# Designing a minibinder against a DUF3906 family protein

The target is a DUF3906 family protein from Bacillota, or possibly one domain of it: MRRIQFACLEQTIHFTMKEDIPHDEAQHYLRLEVEEYKNRMQAKRVKHRVLEEIEQPDGTILLKIKKQYNAYPCGTYLED

The starting design is a 72-residue minibinder: GNIISLTIKKATAVIDDGDIRLVLEVQVGDQIITYVVDFFVDDDDEDDIRETINRIINDLIQDALEIKLQQQ

The two are predicted to dock like this:
């Protein structure tokens, strides 16, 4: 029997650019990759909130998301 | 084929009664993914808490692998 009453996951993903293509092209694919990851969460009906999406000076993207962990109730974690 | 390395850079748990904060930092290839899981358990049986933490760690490792594999 699972005893978790509430749970929330905060995930930070550092998307890095591909090295073997032009910089502008790599940035384009990186932005698409971030959008596709967010779209997959929406398609799977994962309750989530994007906290940060920051393009860094080196061209990489930091994505921070607070989301439901499995099917456990979030309580007020996502609404903060 | 290609080899995908996975390294657990950090795994810590802070337990305060039934409130647990688990921090897991996973490197998959050249990508770093950090997980912070806050959860509440209304039964503080130590063996159950340990088992729950281990299950969550395994789930997060699989999540990190899936993220890397879907980027190909």
């Amino acid at each position: 029997m699972r005893r978790i009453q509430f749970a929330c996951l905060e995930q930070t993903i550092h998307f890095t650019m591909k090295e073997d293509i032009p910089h502008d092209e790599a940035q384009h694919y990186l932005r698409l990759e971030v959008e596709e990851y967010k779209n997959r969460m929406q398609a799977k009906r994962v309750k989530h909130r994007v906290l940060e999406e920051i393009e860094q000076p080196d061209g990489t993207i930091l994505l921070k998301i607070k989301k439901q962990y499995n099917a456990y109730p979030c309580g007020t974690y996502l609404e903060d | 084929g290609n080899i995908i390395s996975l390294t657990i850079k950090k795994a810590t748990a802070v337990i305060d009664d039934g409130d647990i904060r688990l921090v897991l930092e996973v490197q998959v290839g050249d990508q770093i993914i950090t997980y912070v899981v806050d959860f509440f358990v209304d039964d503080d049986d130590e063996d159950d808490i340990r088992e729950t933490i281990n299950r969550i760690i395994n789930d997060l490792i699989q999540d990190a692998l899936e993220i890397k594999l879907q980027q190909q």

The site centres on a target strand running from Q5 to F15. The binder's third strand pairs with it through backbone hydrogen bonds, while the binder's helix lies across target I4, Y69 and Q11 and reaches the target helix at E33, Y37 and R40. Target R3 offers a positive charge at one end.

All structures and outcomes here come from prediction, not from measurement. Each variant is made from the working design, the best so far, and compared with it.

## The paired strands

D38H comes out ahead in the prediction and enters the working design. This strand position keeps its backbone hydrogen bond to target C8, while its side chain shifts from target Y77 to F6. The ring may suit that aromatic neighbour better than a carboxylate does.

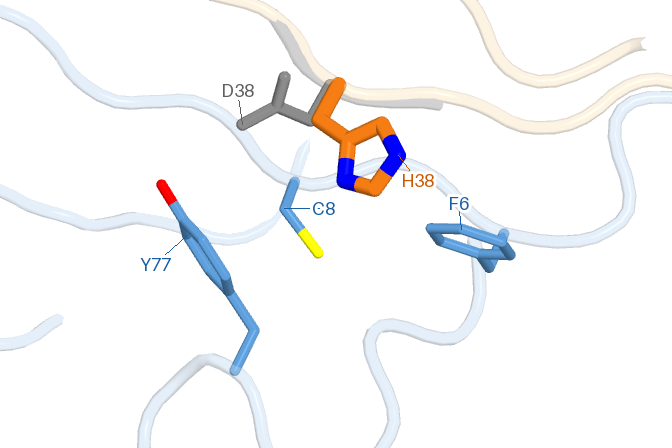
D38H beside target F6, C8 and Y77, with the old side chain gray, the new one orange and target residues blue. Here and below, any dashes link polar atoms that lie close in one sampled model; only those that persist from model to model count as bonds in the text.

I32T with E51K ranks about the same and is not kept. Strand position 32 bonds to target H14 through its backbone, which threonine also does. Helix position 51 has no lasting target contact with either charge.

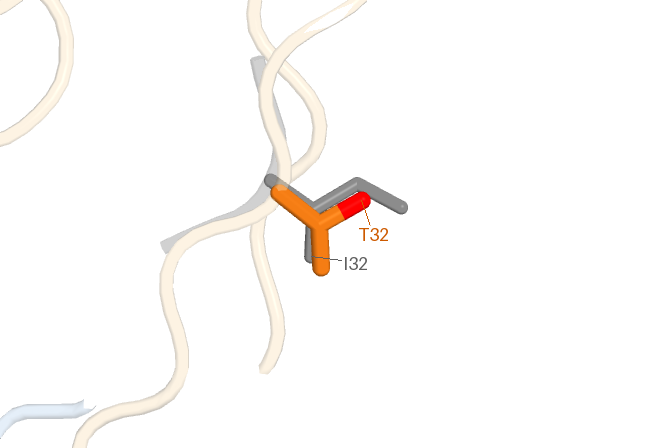
I32T, with no target residue near enough to be drawn.

## The helix facing target R3, I4 and Y69

Together, G18N and T52D are predicted to stabilize the complex, and both carry forward. Loop position 18 does not engage the target before or after. In the helix, D52 rests against target I4 as threonine did and adds a salt bridge to R3. That charge pair is the likelier cause, though this variant cannot separate the changes.

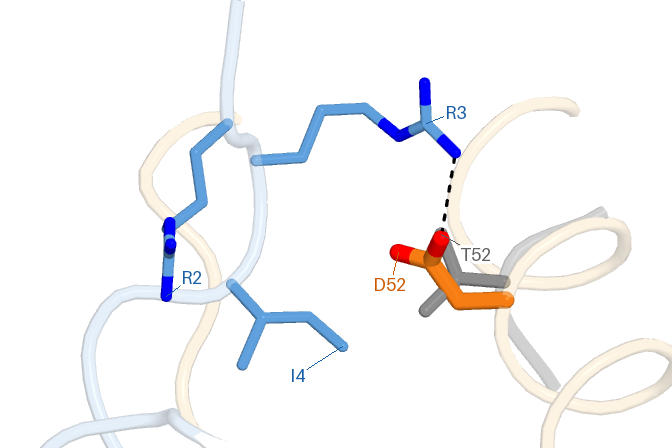
T52D with target R2, R3 and I4.

D52S ranks worse, so aspartate stays. The small, neutral serine loses the salt bridge to target R3 and only grazes I4, supporting the idea that D52 itself contributes.

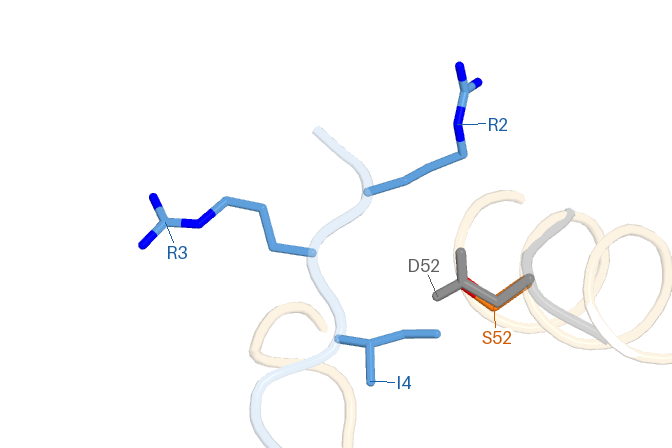
D52S with target R2, R3 and I4.

I56V is expected to hurt and is dropped. Valine still meets target Y69, while binder D52 loses contact with target I4 and binder D59 gains a hydrogen bond to target N70. With one carbon fewer, valine may fill the space less well.

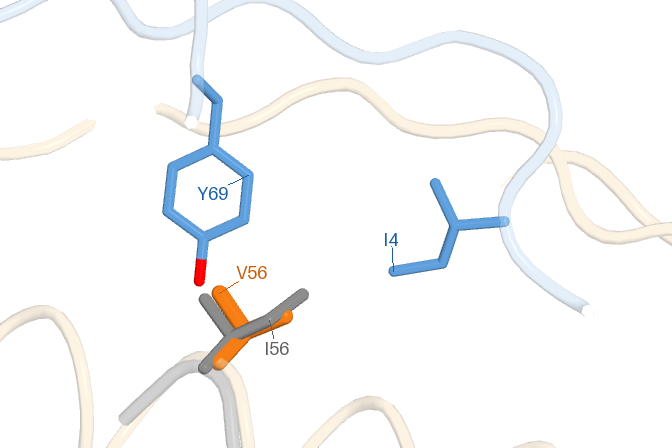
I56V near target I4 and Y69.

D30Q with L60P comes out far behind in the prediction. Loop position 30 loses its faint contact with target T16, helix position 60 moves from target L9 to Y69, and binder I32 loses its backbone bond to target H14. Proline lacks the amide hydrogen a helix needs, so distortion is a plausible cause, although D30Q may contribute. Neither is kept.

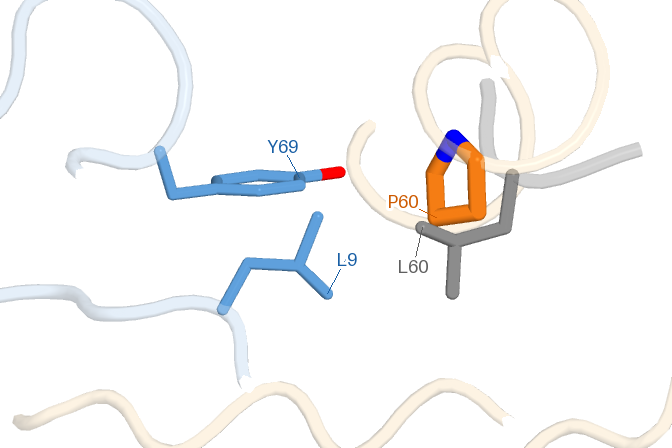
L60P near target L9 and Y69.

## Where strand and helix meet the target together

D19F with V37L ranks better, and both join the working design. Position 19, on the second strand, makes no regular target contact in either form. On the pairing strand, V37 only brushes target C8 and L9, whereas the longer leucine settles against L9 and Y69. Better hydrophobic filling may explain the gain, though a few contacts elsewhere lapse and neither change is tested alone.

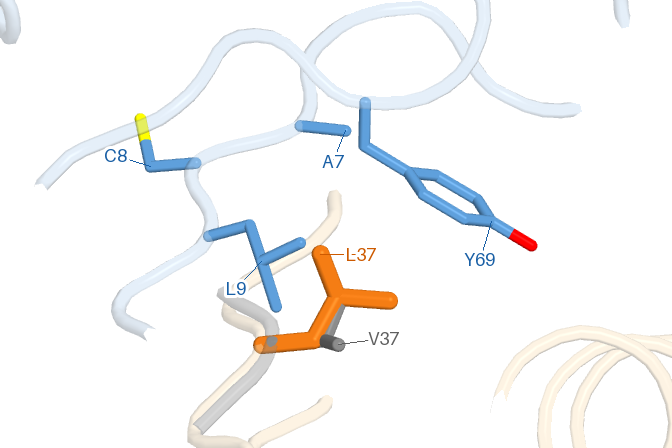
V37L with target A7, C8, L9 and Y69.

The pair F39K and D63E is predicted to destabilize the complex and is set aside. Lysine keeps contact with target A7 but trades I4 for Y72, and neighbouring binder F40 loses its backbone bond to target Q5. In the helix, E63 retains the hydrogen bond to target Q11 and adds a salt bridge to target K67. Losing the phenyl ring from a nonpolar patch probably outweighs that addition.

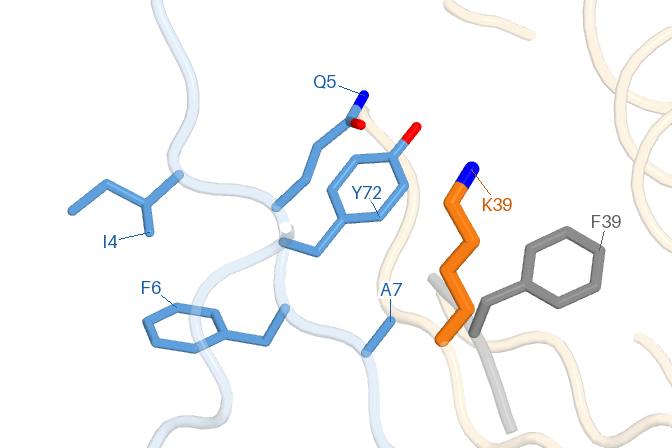
F39K among target I4, Q5, F6, A7 and Y72.

Combining R55Y and I56L ranks worse, so the helix stays as it is. Tyrosine removes a positive charge near target R3 but finds no consistent partner, and leucine still lies against target Y69. The contacts do not readily explain the decline; side-chain shape at 56 may matter.

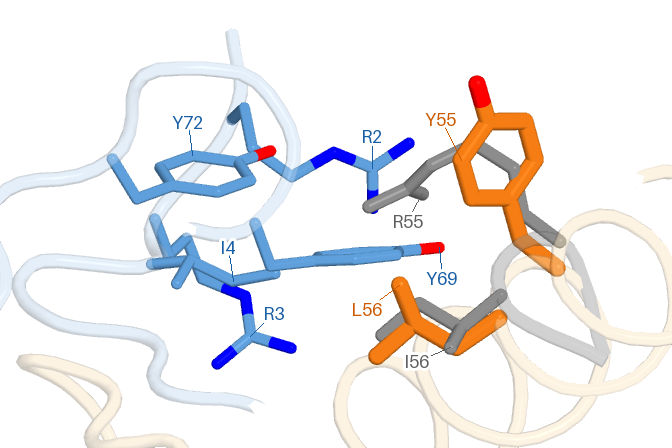
R55Y and I56L with target R2, R3, I4, Y69 and Y72.

F39G with I56E comes out behind in the prediction and is discarded. Glycine gives up the ring's packing against target I4 and A7, and generally favors strands poorly. E56 hydrogen-bonds to target Y69, but binder D59 loses its own bond to that residue. Either loss of hydrophobic bulk could be responsible.

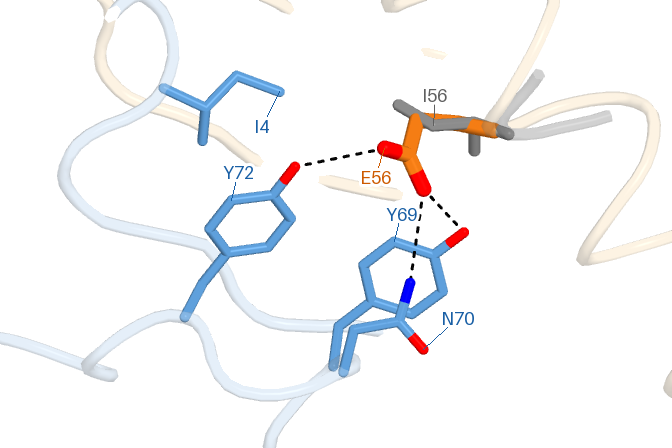
I56E with target I4, Y69, N70 and Y72.

L37I plus I56K is expected to hurt greatly, and neither is retained. Position 37 still touches target L9 and Y69, and position 56 still touches Y69, so the contacts leave the large drop unexplained. A charge in nonpolar surroundings at 56, or altered branching at 37, may be costly.

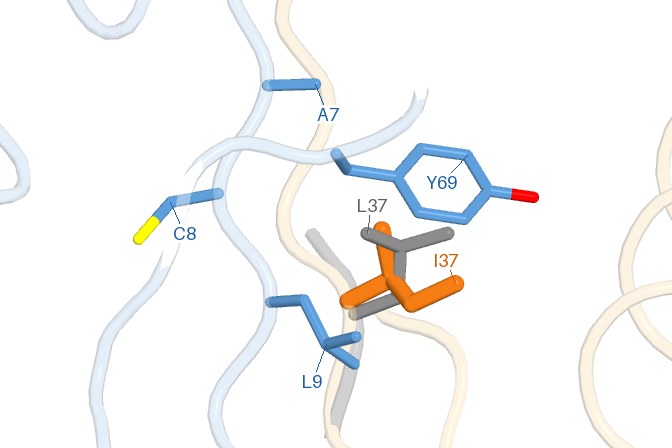
L37I with target A7, C8, L9 and Y69.

## Along the strand and at the edges of the site

F40Y with D42I comes out level in the prediction, leaving the working design unchanged. Backbone bonds persist from strand position 40 to target Q5 and F6, and from loop position 42 to target R3. Tyrosine adds packing with target F6, and isoleucine trades packing against target R3 for M1, with no evident net benefit.

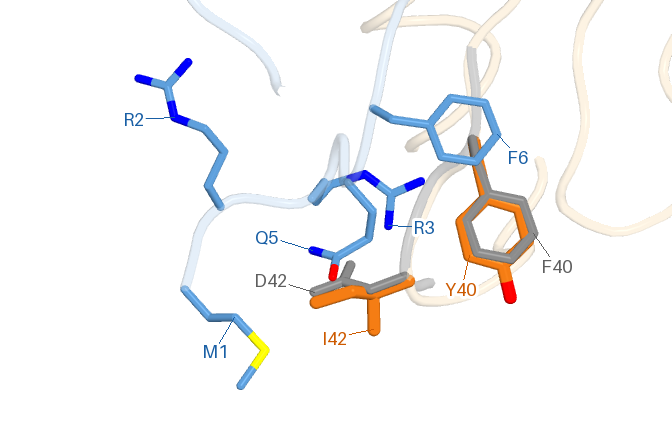
F40Y and D42I with target M1, R2, R3, Q5 and F6.

The variant carrying V36F and Q71K ranks worse and is dropped. Position 36 keeps its backbone bond to target E10. Near the helix end, lysine lies against target E33, which glutamine only skims. Binder D42, D43 and D48 even gain salt bridges to target R3, so the contacts offer no clear reason for the result.

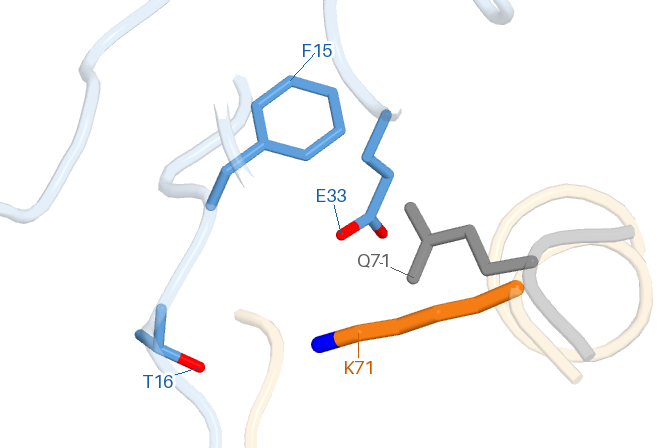
Q71K near target F15, T16 and E33.

V41W with I67L is predicted to destabilize the complex and is not adopted. At the strand's end, tryptophan reaches target R3 as well as I4; in the helix, leucine reaches target I13 as well as Y37. Added contact need not mean better fit, and the bulky indole may be hard to accommodate.

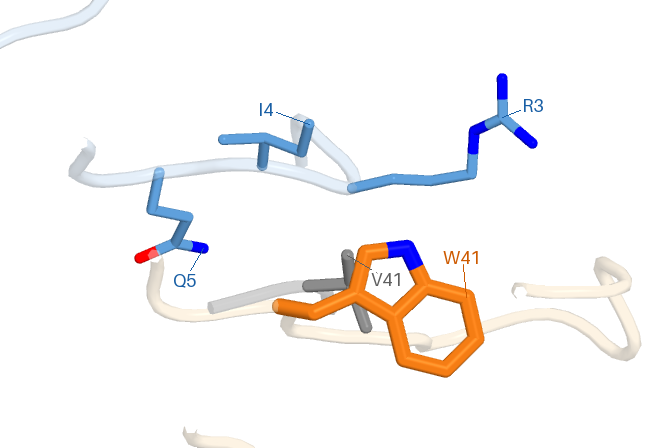
V41W with target R3, I4 and Q5.

T34I is expected to make little difference, and threonine stays. Both residues are beta-branched, suit a strand and make the same backbone bond to target T12, which may be what matters here.

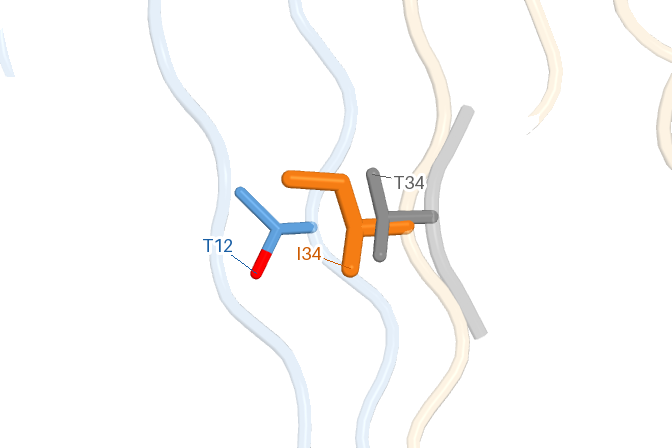
T34I opposite target T12.

D42A with L60V comes out behind in the prediction and is not kept. Alanine preserves the backbone bond to target R3 and the contact with Q5, but no longer packs against R3. Valine loses leucine's light touch on target Y69. Elsewhere, binder D30 and V41 lose their contacts with target T16 and I4, respectively. Since D42I was tolerated alongside F40Y, lost charge alone seems an unlikely explanation.

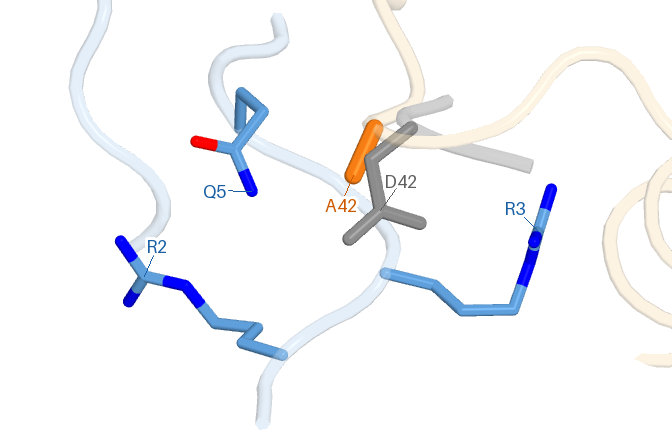
D42A with target R2, R3 and Q5.

## The interface as a whole

The best design carries G18N, D19F, V37L, D38H and T52D, and ranks far better than the start, with a confidently predicted interface: GNIISLTIKKATAVIDDNFIRLVLEVQVGDQIITYVLHFFVDDDDEDDIREDINRIINDLIQDALEIKLQQQ

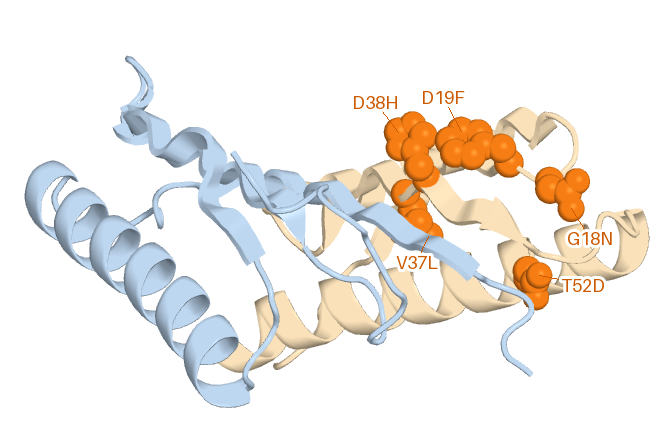
The final complex, with the target pale blue, the binder pale orange and side chains that differ from the start as orange spheres.

The predictions favor a binder strand whose positions 32, 34, 36, 38 and 40, followed by loop position 42, pair with the target backbone from H14 to R3. Positions 32, 34 and 40 appear tolerant of the replacements tried, while 38 prefers histidine to aspartate. Between them, the favored side chains are hydrophobic: I33 against target I13, Y35 against L9 and Q11, L37 against L9 and Y69, F39 against I4 and A7, and V41 against I4.

On the helix, the predictions favor aspartate at 52 beside target R3 and isoleucine at 56 against target Y69. Binder D59, D63 and Q70 supply hydrogen bonds to target Y69, Q11 and R40, and binder I67 covers target Y37.

They disfavor serine at 52 and valine at 56. With less certainty, because these changes come in pairs, they also argue against proline within the helix, a charge at 56, losing the ring at 39, and large aromatics at 36 or 41.